# Antibody substitutions at a helix-and-loop site on an NB-ARC and TPR domain protein

The site posed a mixed chemical problem. Its helices placed tyrosine and leucine surfaces beside charged and amide side chains, while the adjoining loop offered arginines and exposed backbone. A binder had to cover the nonpolar surfaces without leaving nearby polar groups unpaired. The target was an NB-ARC and TPR domain protein from leotiomyceta, possibly a single domain of it, and the binder was an antibody Fv. Structures and effects on binding were both computed, with nothing measured experimentally.

Target sequence: MAEAEAMYRRALEGYEKAWGPEHTSTLNTINNLGSLYSSQGKMAEAEAMYRRALEGYEKAQDGRSGSHVSTGVGRL

Starting design: VH: QVQLQQSGAELVRPGTSVKMSCKAAGYTFTSLIMGWIKQRPGHGLEWIGDILLGYGETNYNEKFKVKATLTADTSSVTAYMQLSSLTSEDSAIYYCTRQRYYRPEYWGQGTLVTVSA VL: DIVMTQSPSSLAMSVGQKVTLSCKSSQSLVLGSNSPGAVAWYQQKPGQSPKMLVYFTILRDSGVPDRFIGSGSGTDFTLTISSVQAEDLADYFCQQDLSYNLTFGAGTKLELK

Predicted structure:
Amino acid sequence: MAEAEAMYRRALEGYEKAWGPEHTSTLNTINNLGSLYSSQGKMAEAEAMYRRALEGYEKAQDGRSGSHVSTGVGRL
Amino acid sequence: QVQLQQSGAELVRPGTSVKMSCKAAGYTFTSLIMGWIKQRPGHGLEWIGDILLGYGETNYNEKFKVKATLTADTSSVTAYMQLSSLTSEDSAIYYCTRQRYYRPEYWGQGTLVTVSA
Amino acid sequence: DIVMTQSPSSLAMSVGQKVTLSCKSSQSLVLGSNSPGAVAWYQQKPGQSPKMLVYFTILRDSGVPDRFIGSGSGTDFTLTISSVQAEDLADYFCQQDLSYNLTFGAGTKLELK
């Protein structure tokens, strides 16, 4: 279990550096980490990974200029 | 929180048009995707389309492409929907939504449209 | 269009019981390898607009009680209410957001038994 996490974290670091946070390989690795944390009962960690993956998938798949969405600096 | 404020109920005649509004109150400038959803009893929820405020890009459900026209005023952060050639089938509650990309996350209170002779 | 099929159409339950609502899609809703599906669940109480409960199959929206549990994969998705409360009596809709052409299930009405 600790070996699988270390493997995925190393892959994630490498894919992010080489291809960026929104590349398919990066996002699939984030999903694998999410699944691993979920199987360990680490629900907070799993949720954080899945939110990160979702943001990446949505940004990569949206064909509009919607990628200019403001990220929490503005007032509500 | 972003609050979506929709215009009031409409009682209209067949064959006319109606234009309703949805304002994102309490918000500073940003790009917003404003969606529109129709709800009739027994027909569930139907997505009409959306518009990207600031850029004006639209997506339409093909079923509504002739019926509905989506526009926006970026300076007032307001989206508009016009429904044309009204029939009794257009009597419904129409919700505006703030979409995160494609997913409706926040919903307005709805605008009731009643088409009656 | 992606068809979302909900079952049952209605369900009567007592407070405290476990409820499982089903939603099946006509095609896979995964965004990538091993991803959760692009499915959200909405609650609509009488006279109110829908409220999002769960998105990306499993993620609860802010302020949604822990008793609302989303699960599923591929084409088969569920919303479970682990211990139904009186305020949970509502219509529940699933919705796919894989692409811009959103579709909703027909809904499940949860009623007091």
């Amino acid at each position: 279990m600790a070996e699988a996490e270390a493997m995925y974290r190393r892959a994630l670091e490498g894919y992010e550096k080489a291809w960026g946070p929104e590349h398919t390989s990066t996002l699939n690795t984030i999903n694998n980490l999410g699944s691993l944390y979920s199987s360990q009962g680490k629900m907070a960690e799993a949720e954080a990974m899945y939110r990160r993956a979702l943001e990446g998938y949505e940004k990569a798949q949206d064909g509009r200029s919607g990628s200019h969405v403001s990220t929490g600096v503005g007032r509500l | 929180q972003v609050q979506l404020q929709q215009s009031g109920a409409e009682l209209v005649r067949p064959g006319t048009s109606v234009k309703m509004s949805c304002k994102a109150a309490g918000y500073t400038f940003t790009s917003l995707i404003m969606g529109w959803i129709k709800q009739r009893p027994g027909h569930g929820l139907e997505w009409i389309g959306d518009i990207l405020l600031g850029y004006g890009e639209t997506n339409y459900n093909e079923k509504f492409k002739v019926k509905a026209t989506l526009t926006a005023d970026t300076s007032s952060v307001t989206a508009y929907m016009q429904l044309s050639s009204l029939t009794s089938e257009d009597s419904a509650i129409y919700y505006c939504t703030r979409q995160r990309y494609y997913r409706p996350e926040y919903w307005g209170q709805g605008t009731l449209v009643t088409v009656s002779a | 269009d992606i068809v979302m099929t909900q079952s049952p159409s209605s369900l009567a339950m007592s407070v405290g019981q476990k409820v499982t609502l089903s939603c099946k899609s006509s095609q896979s809703l995964v965004l990538g390898s091993n991803s959760p599906g692009a499915v959200a669940w909405y609650q609509q109480k009488p006279g109110q607009s829908p409220k999002m409960l769960v998105y990306f199959t499993i993620l609860r929206d802010s302020g949604v009680p822990d008793r609302f549990i989303g699960s599923g994969s591929g084409t088969d998705f569920t919303l479970t209410i682990s211990s139904v409360q009186a305020e949970d009596l509502a219509d529940y809709f699933c919705q796919q957001d894989l692409s811009y052409n959103l579709t909703f299930g027909a809904g499940t009405k949860l009623e007091l038994k």

Numbering ran sequentially along each chain, without a standard antibody scheme. Binder residues are labelled heavy or light.

In the starting model, the light chain lay against target Asn28, Asn32, Tyr50, Leu54 and Tyr57. Heavy CDR-H3 met the acidic stretch around target Glu58, and heavy CDR-H1 and CDR-H2 met target Arg64. Each step was made from, and compared with, the baseline, meaning the leading design at that point.

## Step 1: heavy I33Y and E57D, light I58L and L98Y

With heavy I33Y and E57D and light I58L and L98Y, the design was expected to be a stronger binder, and it became the baseline. Heavy Tyr33 lay against target Arg64, as isoleucine had. Heavy Glu57 had also touched Arg64, whereas the shorter Asp57 hydrogen-bonded to target His68. Light position 58 stayed against target Tyr50, and light position 98 had no stable contact in either form.

The pose shifted, bringing heavy Asn59 against target Arg64 and giving heavy Tyr101 hydrogen bonds to target Gln61 and Arg64. The added polar pairing may have helped, but no single substitution could be credited.

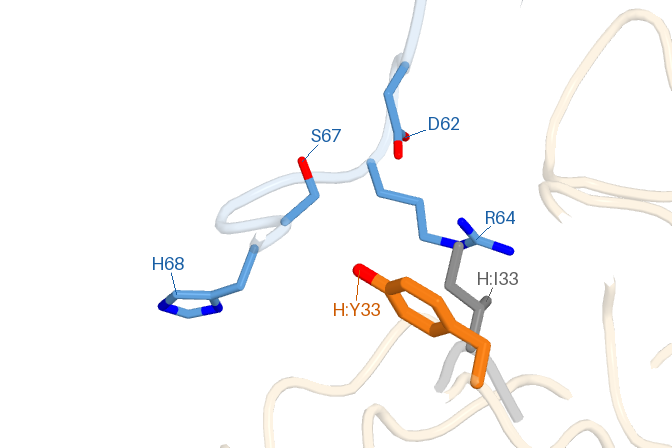
Heavy I33Y is shown near target Asp62, Arg64 and His68, with the old side chain gray, the new one orange and target residues blue. The close-ups each come from a single predicted structure, whose polar contacts are dashed; the text follows the consensus of the predictions, so the two can differ.

## Step 2: heavy Y27T, S31K, Y33I and R103F

Heavy Y27T, S31K, Y33I and R103F were expected to make a much weaker binder, and no reliable pose emerged. In the baseline, heavy Tyr27 and Tyr33 had rested against target Arg75 and Arg64, and the heavy Ser31 backbone had bonded to target Ser70. Heavy Arg103 had formed a salt bridge with target Glu58, which phenylalanine could not supply. Any of these changes could have contributed.

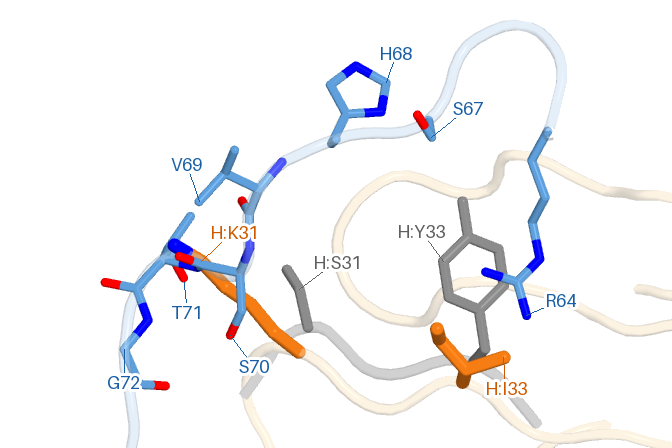
Heavy S31K and Y33I are overlaid on the baseline pose near target Arg64, His68 and Ser70.

## Step 3: light L31I, S35G, F56V and L59V

A far weaker binder was also expected from light L31I, S35G, F56V and L59V, which left the pose uncertain. Light Leu31 and Ser35 had contacted target Tyr57. Light Phe56 had spanned target Tyr50, Leu54 and Tyr57, and light Leu59 had met target Glu47, Tyr50 and Arg51. Smaller or differently branched side chains probably covered this helical face less well.

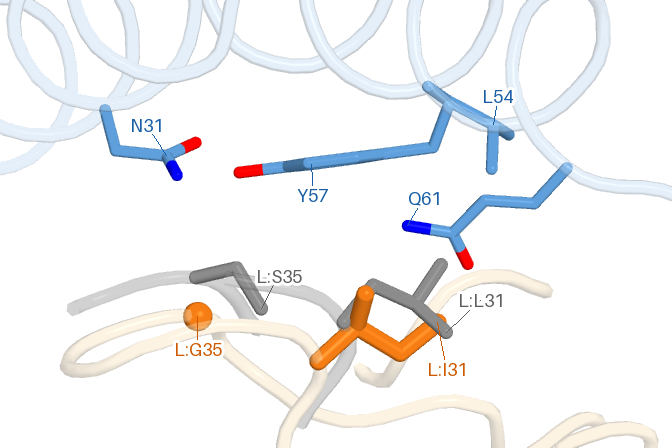
Light L31I and S35G are overlaid on the baseline pose near target Asn31, Leu54 and Tyr57.

## Step 4: light N101S

Light N101S alone was expected to give a weaker binder and could not be placed with confidence. Light Asn101 had made no lasting contact with the target, so the contacts did not explain the result. An effect on the shape of CDR-L3 was possible.

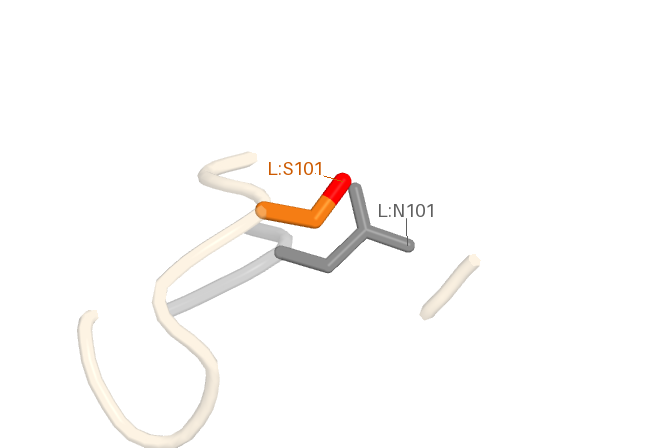
Light N101S is shown with no target residue close enough to be drawn.

## Step 5: heavy Y101G

The heavy Y101G variant was expected to be a stronger binder and replaced the baseline. Heavy Tyr101 had lain across target Glu58, Gln61 and Asp62, with hydrogen bonds to Gln61 and Arg64. Glycine gave up the ring contacts but used its backbone to bond to target Asp62 and Arg64.

Nearby, heavy Arg100 settled against target Glu58 and the heavy Tyr102 backbone bonded to target Gln61, while heavy Asp57 reached target Ser65. Heavy Tyr102 lost contacts with target Asp62 and Gly63, and heavy Asn59 left target Arg64. Removing the ring may have let the CDR-H3 backbone fit more closely against this polar stretch.

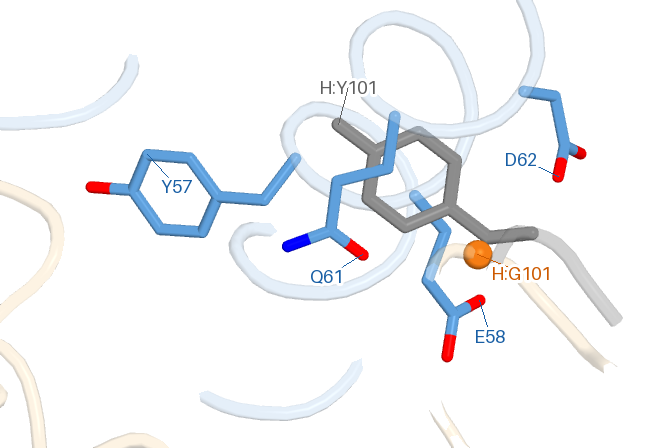
Heavy Y101G is shown beside target Glu58, Gln61 and Asp62.

## Step 6: heavy Y33W and L52E

Heavy Y33W and L52E together yielded what was expected to be a stronger binder, and both were carried forward. Heavy Trp33 kept the tyrosine's contacts with target Asp62 and Arg64 and added a hydrogen bond to the Asp62 backbone, a role suited to the indole NH. Heavy Leu52 had had no regular partner, whereas Glu52 formed a salt bridge with target Arg75.

Heavy Asp57 also met target Gly66, and heavy Thr58 paired backbone to backbone with target Ser67. Contacts from light Ser33 to target Asn31 and from light Tyr100 to target Arg64 disappeared. Both substitutions were chemically plausible sources of the gain, but neither was tested alone.

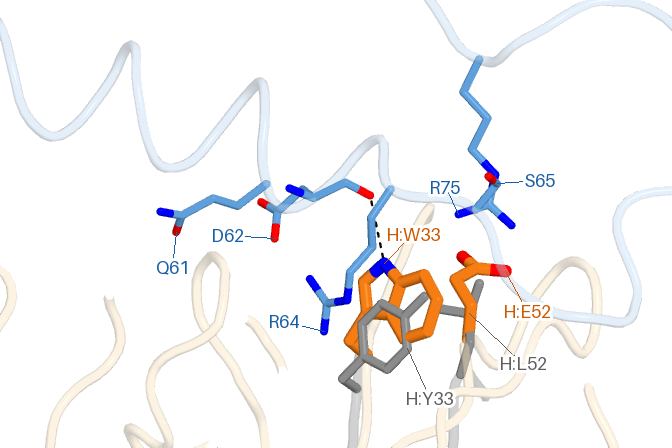
Heavy Y33W and L52E are shown with target Asp62, Arg64 and Arg75.

## Step 7: light L59Q

After light L59Q, a much weaker binder was expected, with no dependable pose. Light Leu59 had rested against target Glu47 and Arg51. Although both are charged, their side chains have nonpolar stems, which leucine may have covered better than a polar amide could.

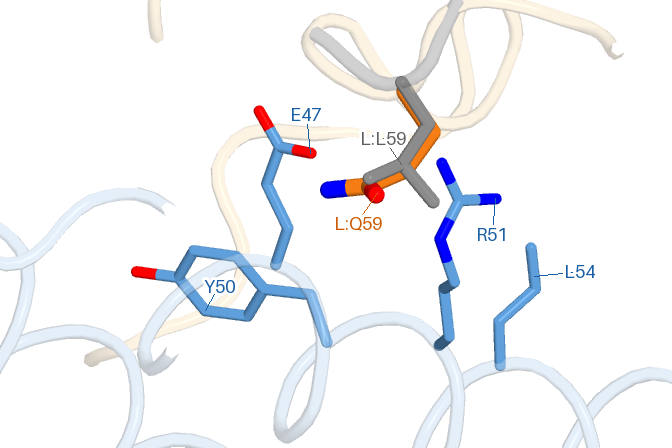
Light L59Q is overlaid on the baseline pose beside target Glu47, Tyr50 and Arg51.

## Step 8: light S35T and P36E

The light S35T and P36E pair was expected to be a far weaker binder, and its placement was unresolved. Light Ser35 had only grazed target Asn31 and Tyr57, while light Pro36 had sat against target Tyr50. Glutamate replaced a rigid, nonpolar ring with a flexible charge, possibly disturbing both that contact and CDR-L1, though threonine may have shared the blame.

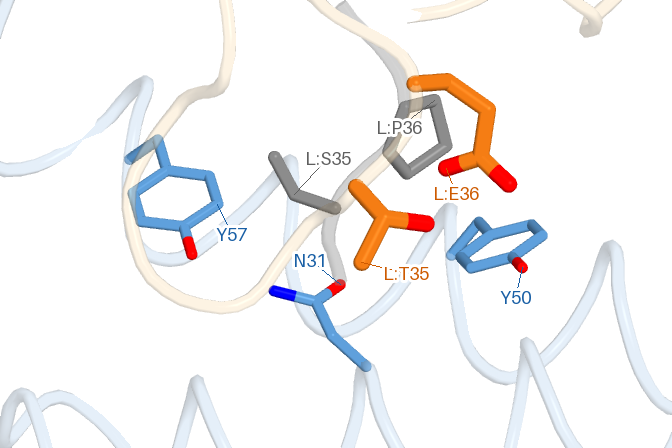
Light S35T and P36E are overlaid on the baseline pose near target Asn31, Tyr50 and Tyr57.

## Step 9: heavy G56P and light S35D

Combining heavy G56P with light S35D produced a design expected to be a much weaker binder, again without a credible pose. Heavy Gly56 had brushed target His68, and light Ser35 had had only marginal contacts. Proline might have distorted the CDR-H2 turn, or aspartate might have been poorly accommodated beside target Tyr57.

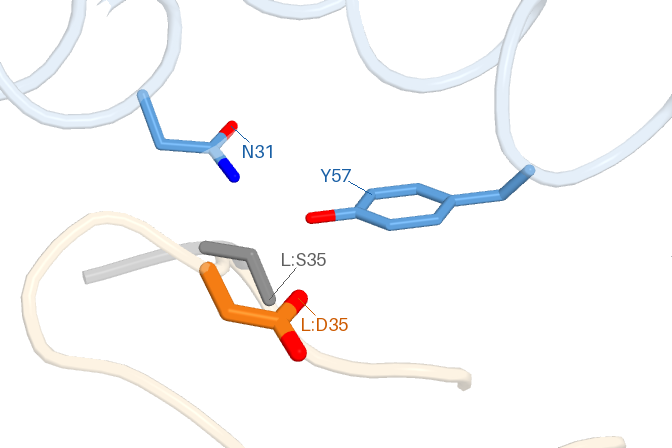
Light S35D is overlaid on the baseline pose near target Asn31 and Tyr57.

## Step 10: heavy G56F, D57I and Y102W, light D97E

Heavy G56F, D57I and Y102W with light D97E were expected to make a far weaker binder, for which no firm pose was found. Heavy Asp57 had bonded to the target Gly66 backbone, touched target His68 and Val69, and formed a salt bridge with target Arg75. Isoleucine could provide neither polar interaction. The other substitutions added bulk at heavy Gly56, at heavy Tyr102 against target Gln61 and Arg64, and at light Asp97 on the edge of Gln61. Their effects were not separated.

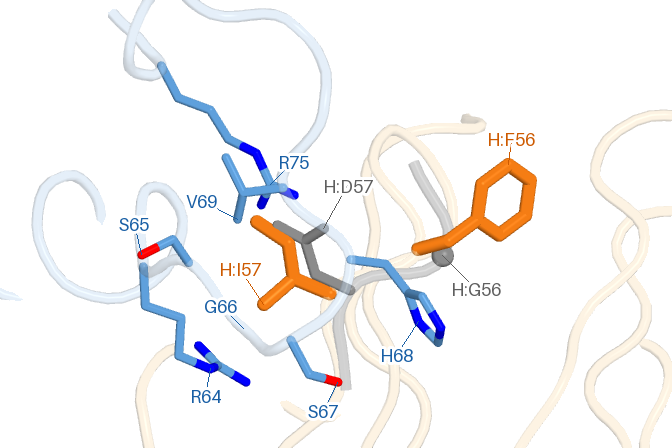
Heavy G56F and D57I are overlaid on the baseline pose near target Gly66, His68 and Arg75.

## Step 11: light G32Q

Light G32Q was expected to be a weaker binder than the baseline. Light Gly32 had skimmed target Asn28, Asn31 and Tyr57. Glutamine made fuller contact with Tyr57, but neighbouring light Ser33 lost both its backbone hydrogen bond and its packing with target Asn28. The added side chain apparently cost more in loop fit than it returned.

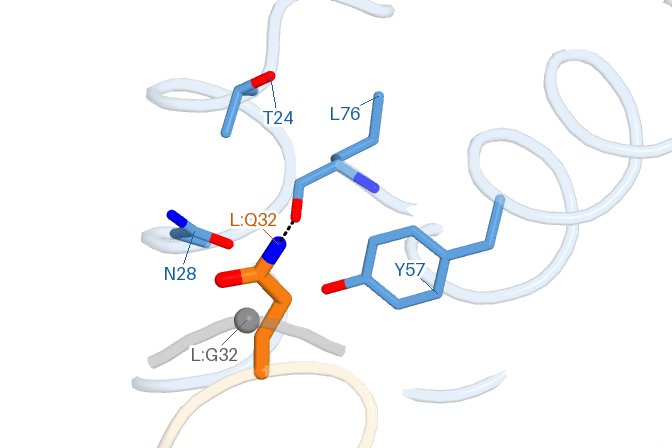
Light G32Q is shown near target Asn28 and Tyr57.

## Step 12: heavy D57Y and light G32V

With heavy D57Y and light G32V, the expectation was a much weaker binder. Heavy Tyr57 lay against target Ser65 and His68 but lacked the aspartate's bonds to target Gly66 and Arg75. Light Val32 contacted target Asn28 and Tyr57, and light Ser35 met target Asn31, yet light Ser33 again let go of Asn28. New packing seemed a poor exchange for the polar interactions.

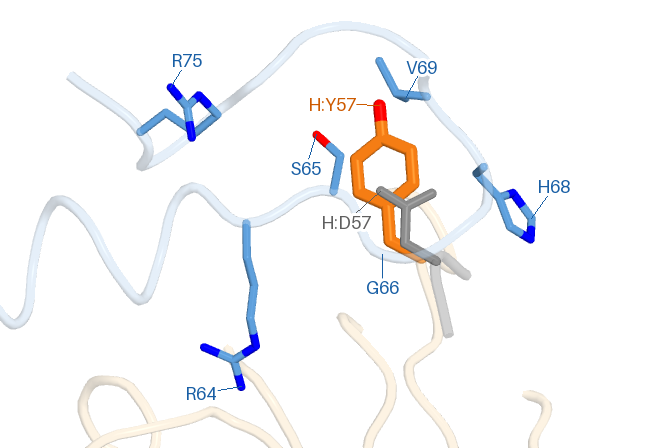
Heavy D57Y is shown with target Ser65, Gly66, His68 and Arg75.

## Step 13: heavy D57M

On its own, heavy D57M was expected to give a weaker binder. Methionine found no stable target contact, forfeiting the aspartate's hydrogen bond to target Gly66 and salt bridge with target Arg75. This isolated change supported a preference for a short acidic side chain at heavy position 57.

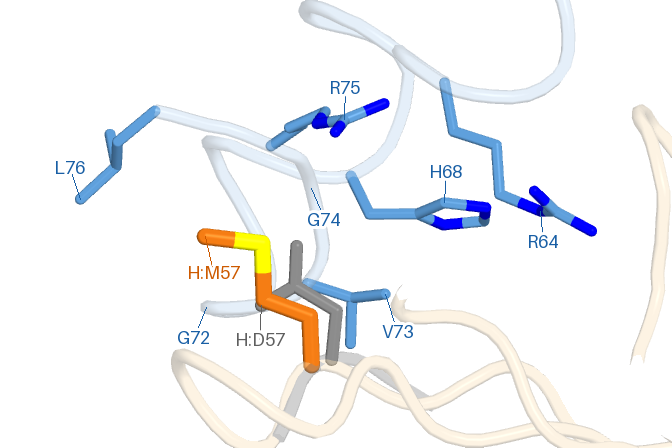
Heavy D57M is shown near target Arg64, His68 and Arg75.

## Step 14: heavy Q99I

A far weaker binder was expected from heavy Q99I. Glutamine and isoleucine both made only glancing contact with target Arg64, but the pose moved. Heavy Trp33 lost its hydrogen bond and packing with target Asp62, and heavy Asp57 no longer lay against target Gly66. New backbone bonds from light Ser33 to target Asn31 and light Tyr100 to target Arg64 did not compensate. Heavy Gln99 may therefore have helped position its neighbours.

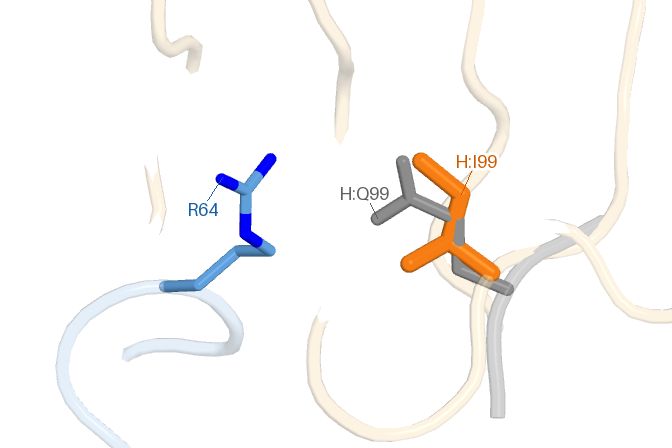
Heavy Q99I is shown beside target Arg64.

## Step 15: heavy R103A

Truncation by heavy R103A was expected to leave a much weaker binder, and no trustworthy pose remained. Alanine could not replace the arginine's salt bridge with target Glu58. Along with the phenylalanine variant in step 2, this suggested that the charge pair anchored CDR-H3.

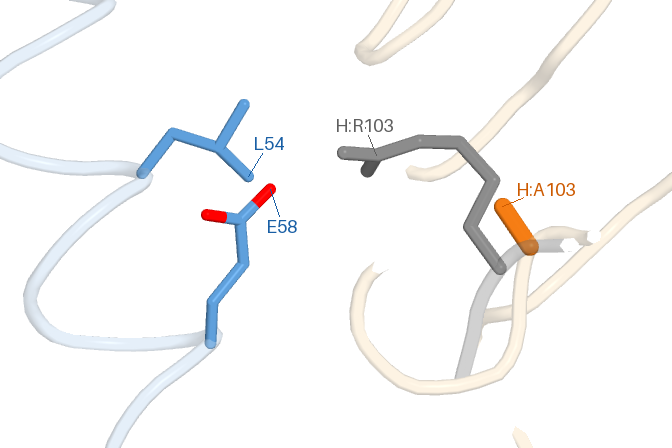
Heavy R103A is overlaid on the baseline pose near target Leu54 and Glu58.

## Step 16: heavy W33E, Y55D and D57E, light L58I

The design carrying heavy W33E, Y55D and D57E and light L58I was expected to be a far weaker binder. Heavy Glu33 and Asp55 found no steady partners, whereas the rings they replaced had covered target Asp62, Arg64 and Arg75. Heavy Glu57 retained only a slight touch on target His68, and light Ile58 stayed against target Tyr50. The pose shifted, breaking the backbone bonds of heavy Thr58 and Gly101. Extra negative charge near the arginine-bearing loop was evidently not enough without a matching shape.

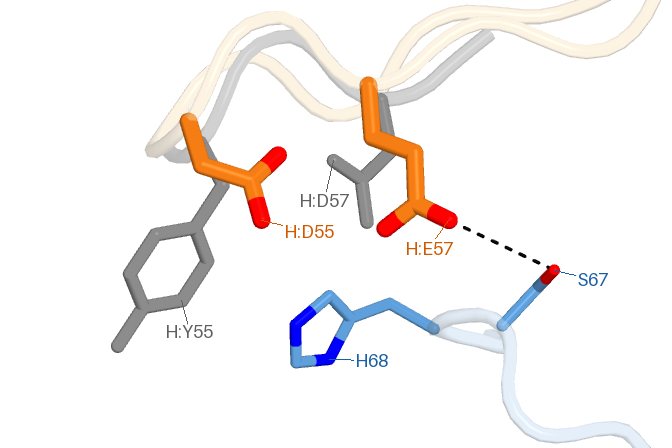
Heavy Y55D and D57E are shown near target Ser67 and His68, with the previous binder overlaid on the new pose.

## Step 17: heavy D50Y

Heavy D50Y resulted in what was expected to be a much weaker binder. The salt bridge from heavy Asp50 to target Arg64 became a simple packing contact. Heavy Asp57 also stopped packing against target Gly66, and heavy Thr58 lost its backbone pairing with target Ser67. The charge pair probably helped hold the target loop against CDR-H2.

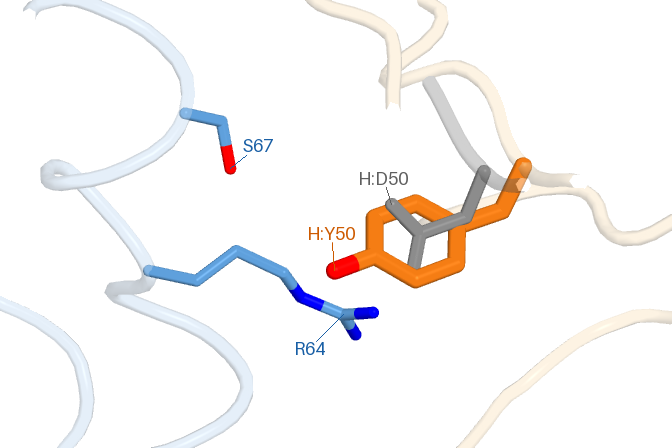
Heavy D50Y is shown with target Arg64 and Ser67.

## Step 18: light N34T

For light N34T, a weaker binder was expected. Threonine preserved the asparagine's hydrogen bond to target Asn32, but light Ser33 no longer rested against target Asn28. Branching close to the backbone may have nudged CDR-L1 out of place.

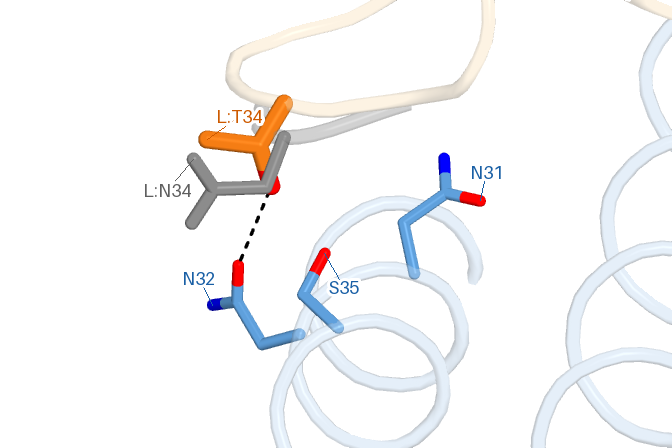
Light N34T is shown near target Asn31, Asn32 and Ser35.

## Final design and requirements of the site

The best design was that of step 6, carrying heavy I33W, L52E, E57D and Y101G and light I58L and L98Y. It had a confidently modelled interface and was expected to be a far stronger binder than the starting design.

Final design: VH: QVQLQQSGAELVRPGTSVKMSCKAAGYTFTSLWMGWIKQRPGHGLEWIGDIELGYGDTNYNEKFKVKATLTADTSSVTAYMQLSSLTSEDSAIYYCTRQRGYRPEYWGQGTLVTVSA VL: DIVMTQSPSSLAMSVGQKVTLSCKSSQSLVLGSNSPGAVAWYQQKPGQSPKMLVYFTLLRDSGVPDRFIGSGSGTDFTLTISSVQAEDLADYFCQQDYSYNLTFGAGTKLELK

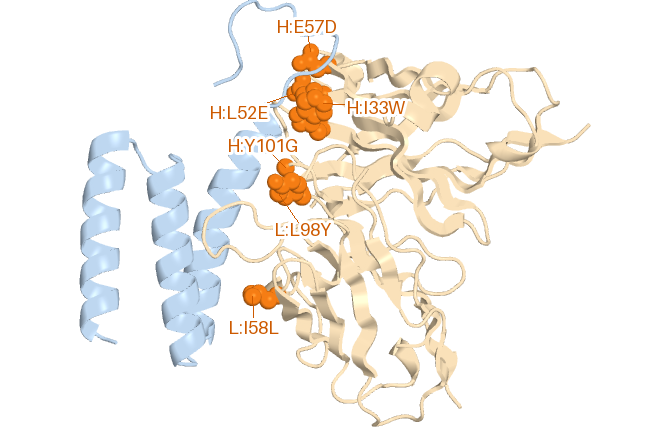
The final complex is shown with the target pale blue, the binder pale orange and side chains that differ from the start as orange spheres.

At the target loop, the predictions favored precisely placed acids: heavy Asp50 for target Arg64, and heavy Glu52 and Asp57 for target Arg75. Aromatic heavy Trp33 and Tyr55 accompanied them, although the contributions of Glu52 and these rings were never isolated. In CDR-H3, the predictions favored a positive heavy Arg103 opposite target Glu58, glycine at heavy position 101 for backbone bonding, and retention of heavy Gln99.

On the helical face, they favored nonpolar cover from light Leu31, Pro36, Phe56, Leu58 and Leu59, with the clearest evidence for Leu59. Light Gly32 and Asn34 appeared to keep light Ser33 against target Asn28, and light Asn101 was preferred despite lacking a stable contact. The predictions argued against trading salt bridges for packing, adding acids in place of well-seated rings, and crowding the CDR-L1 loop.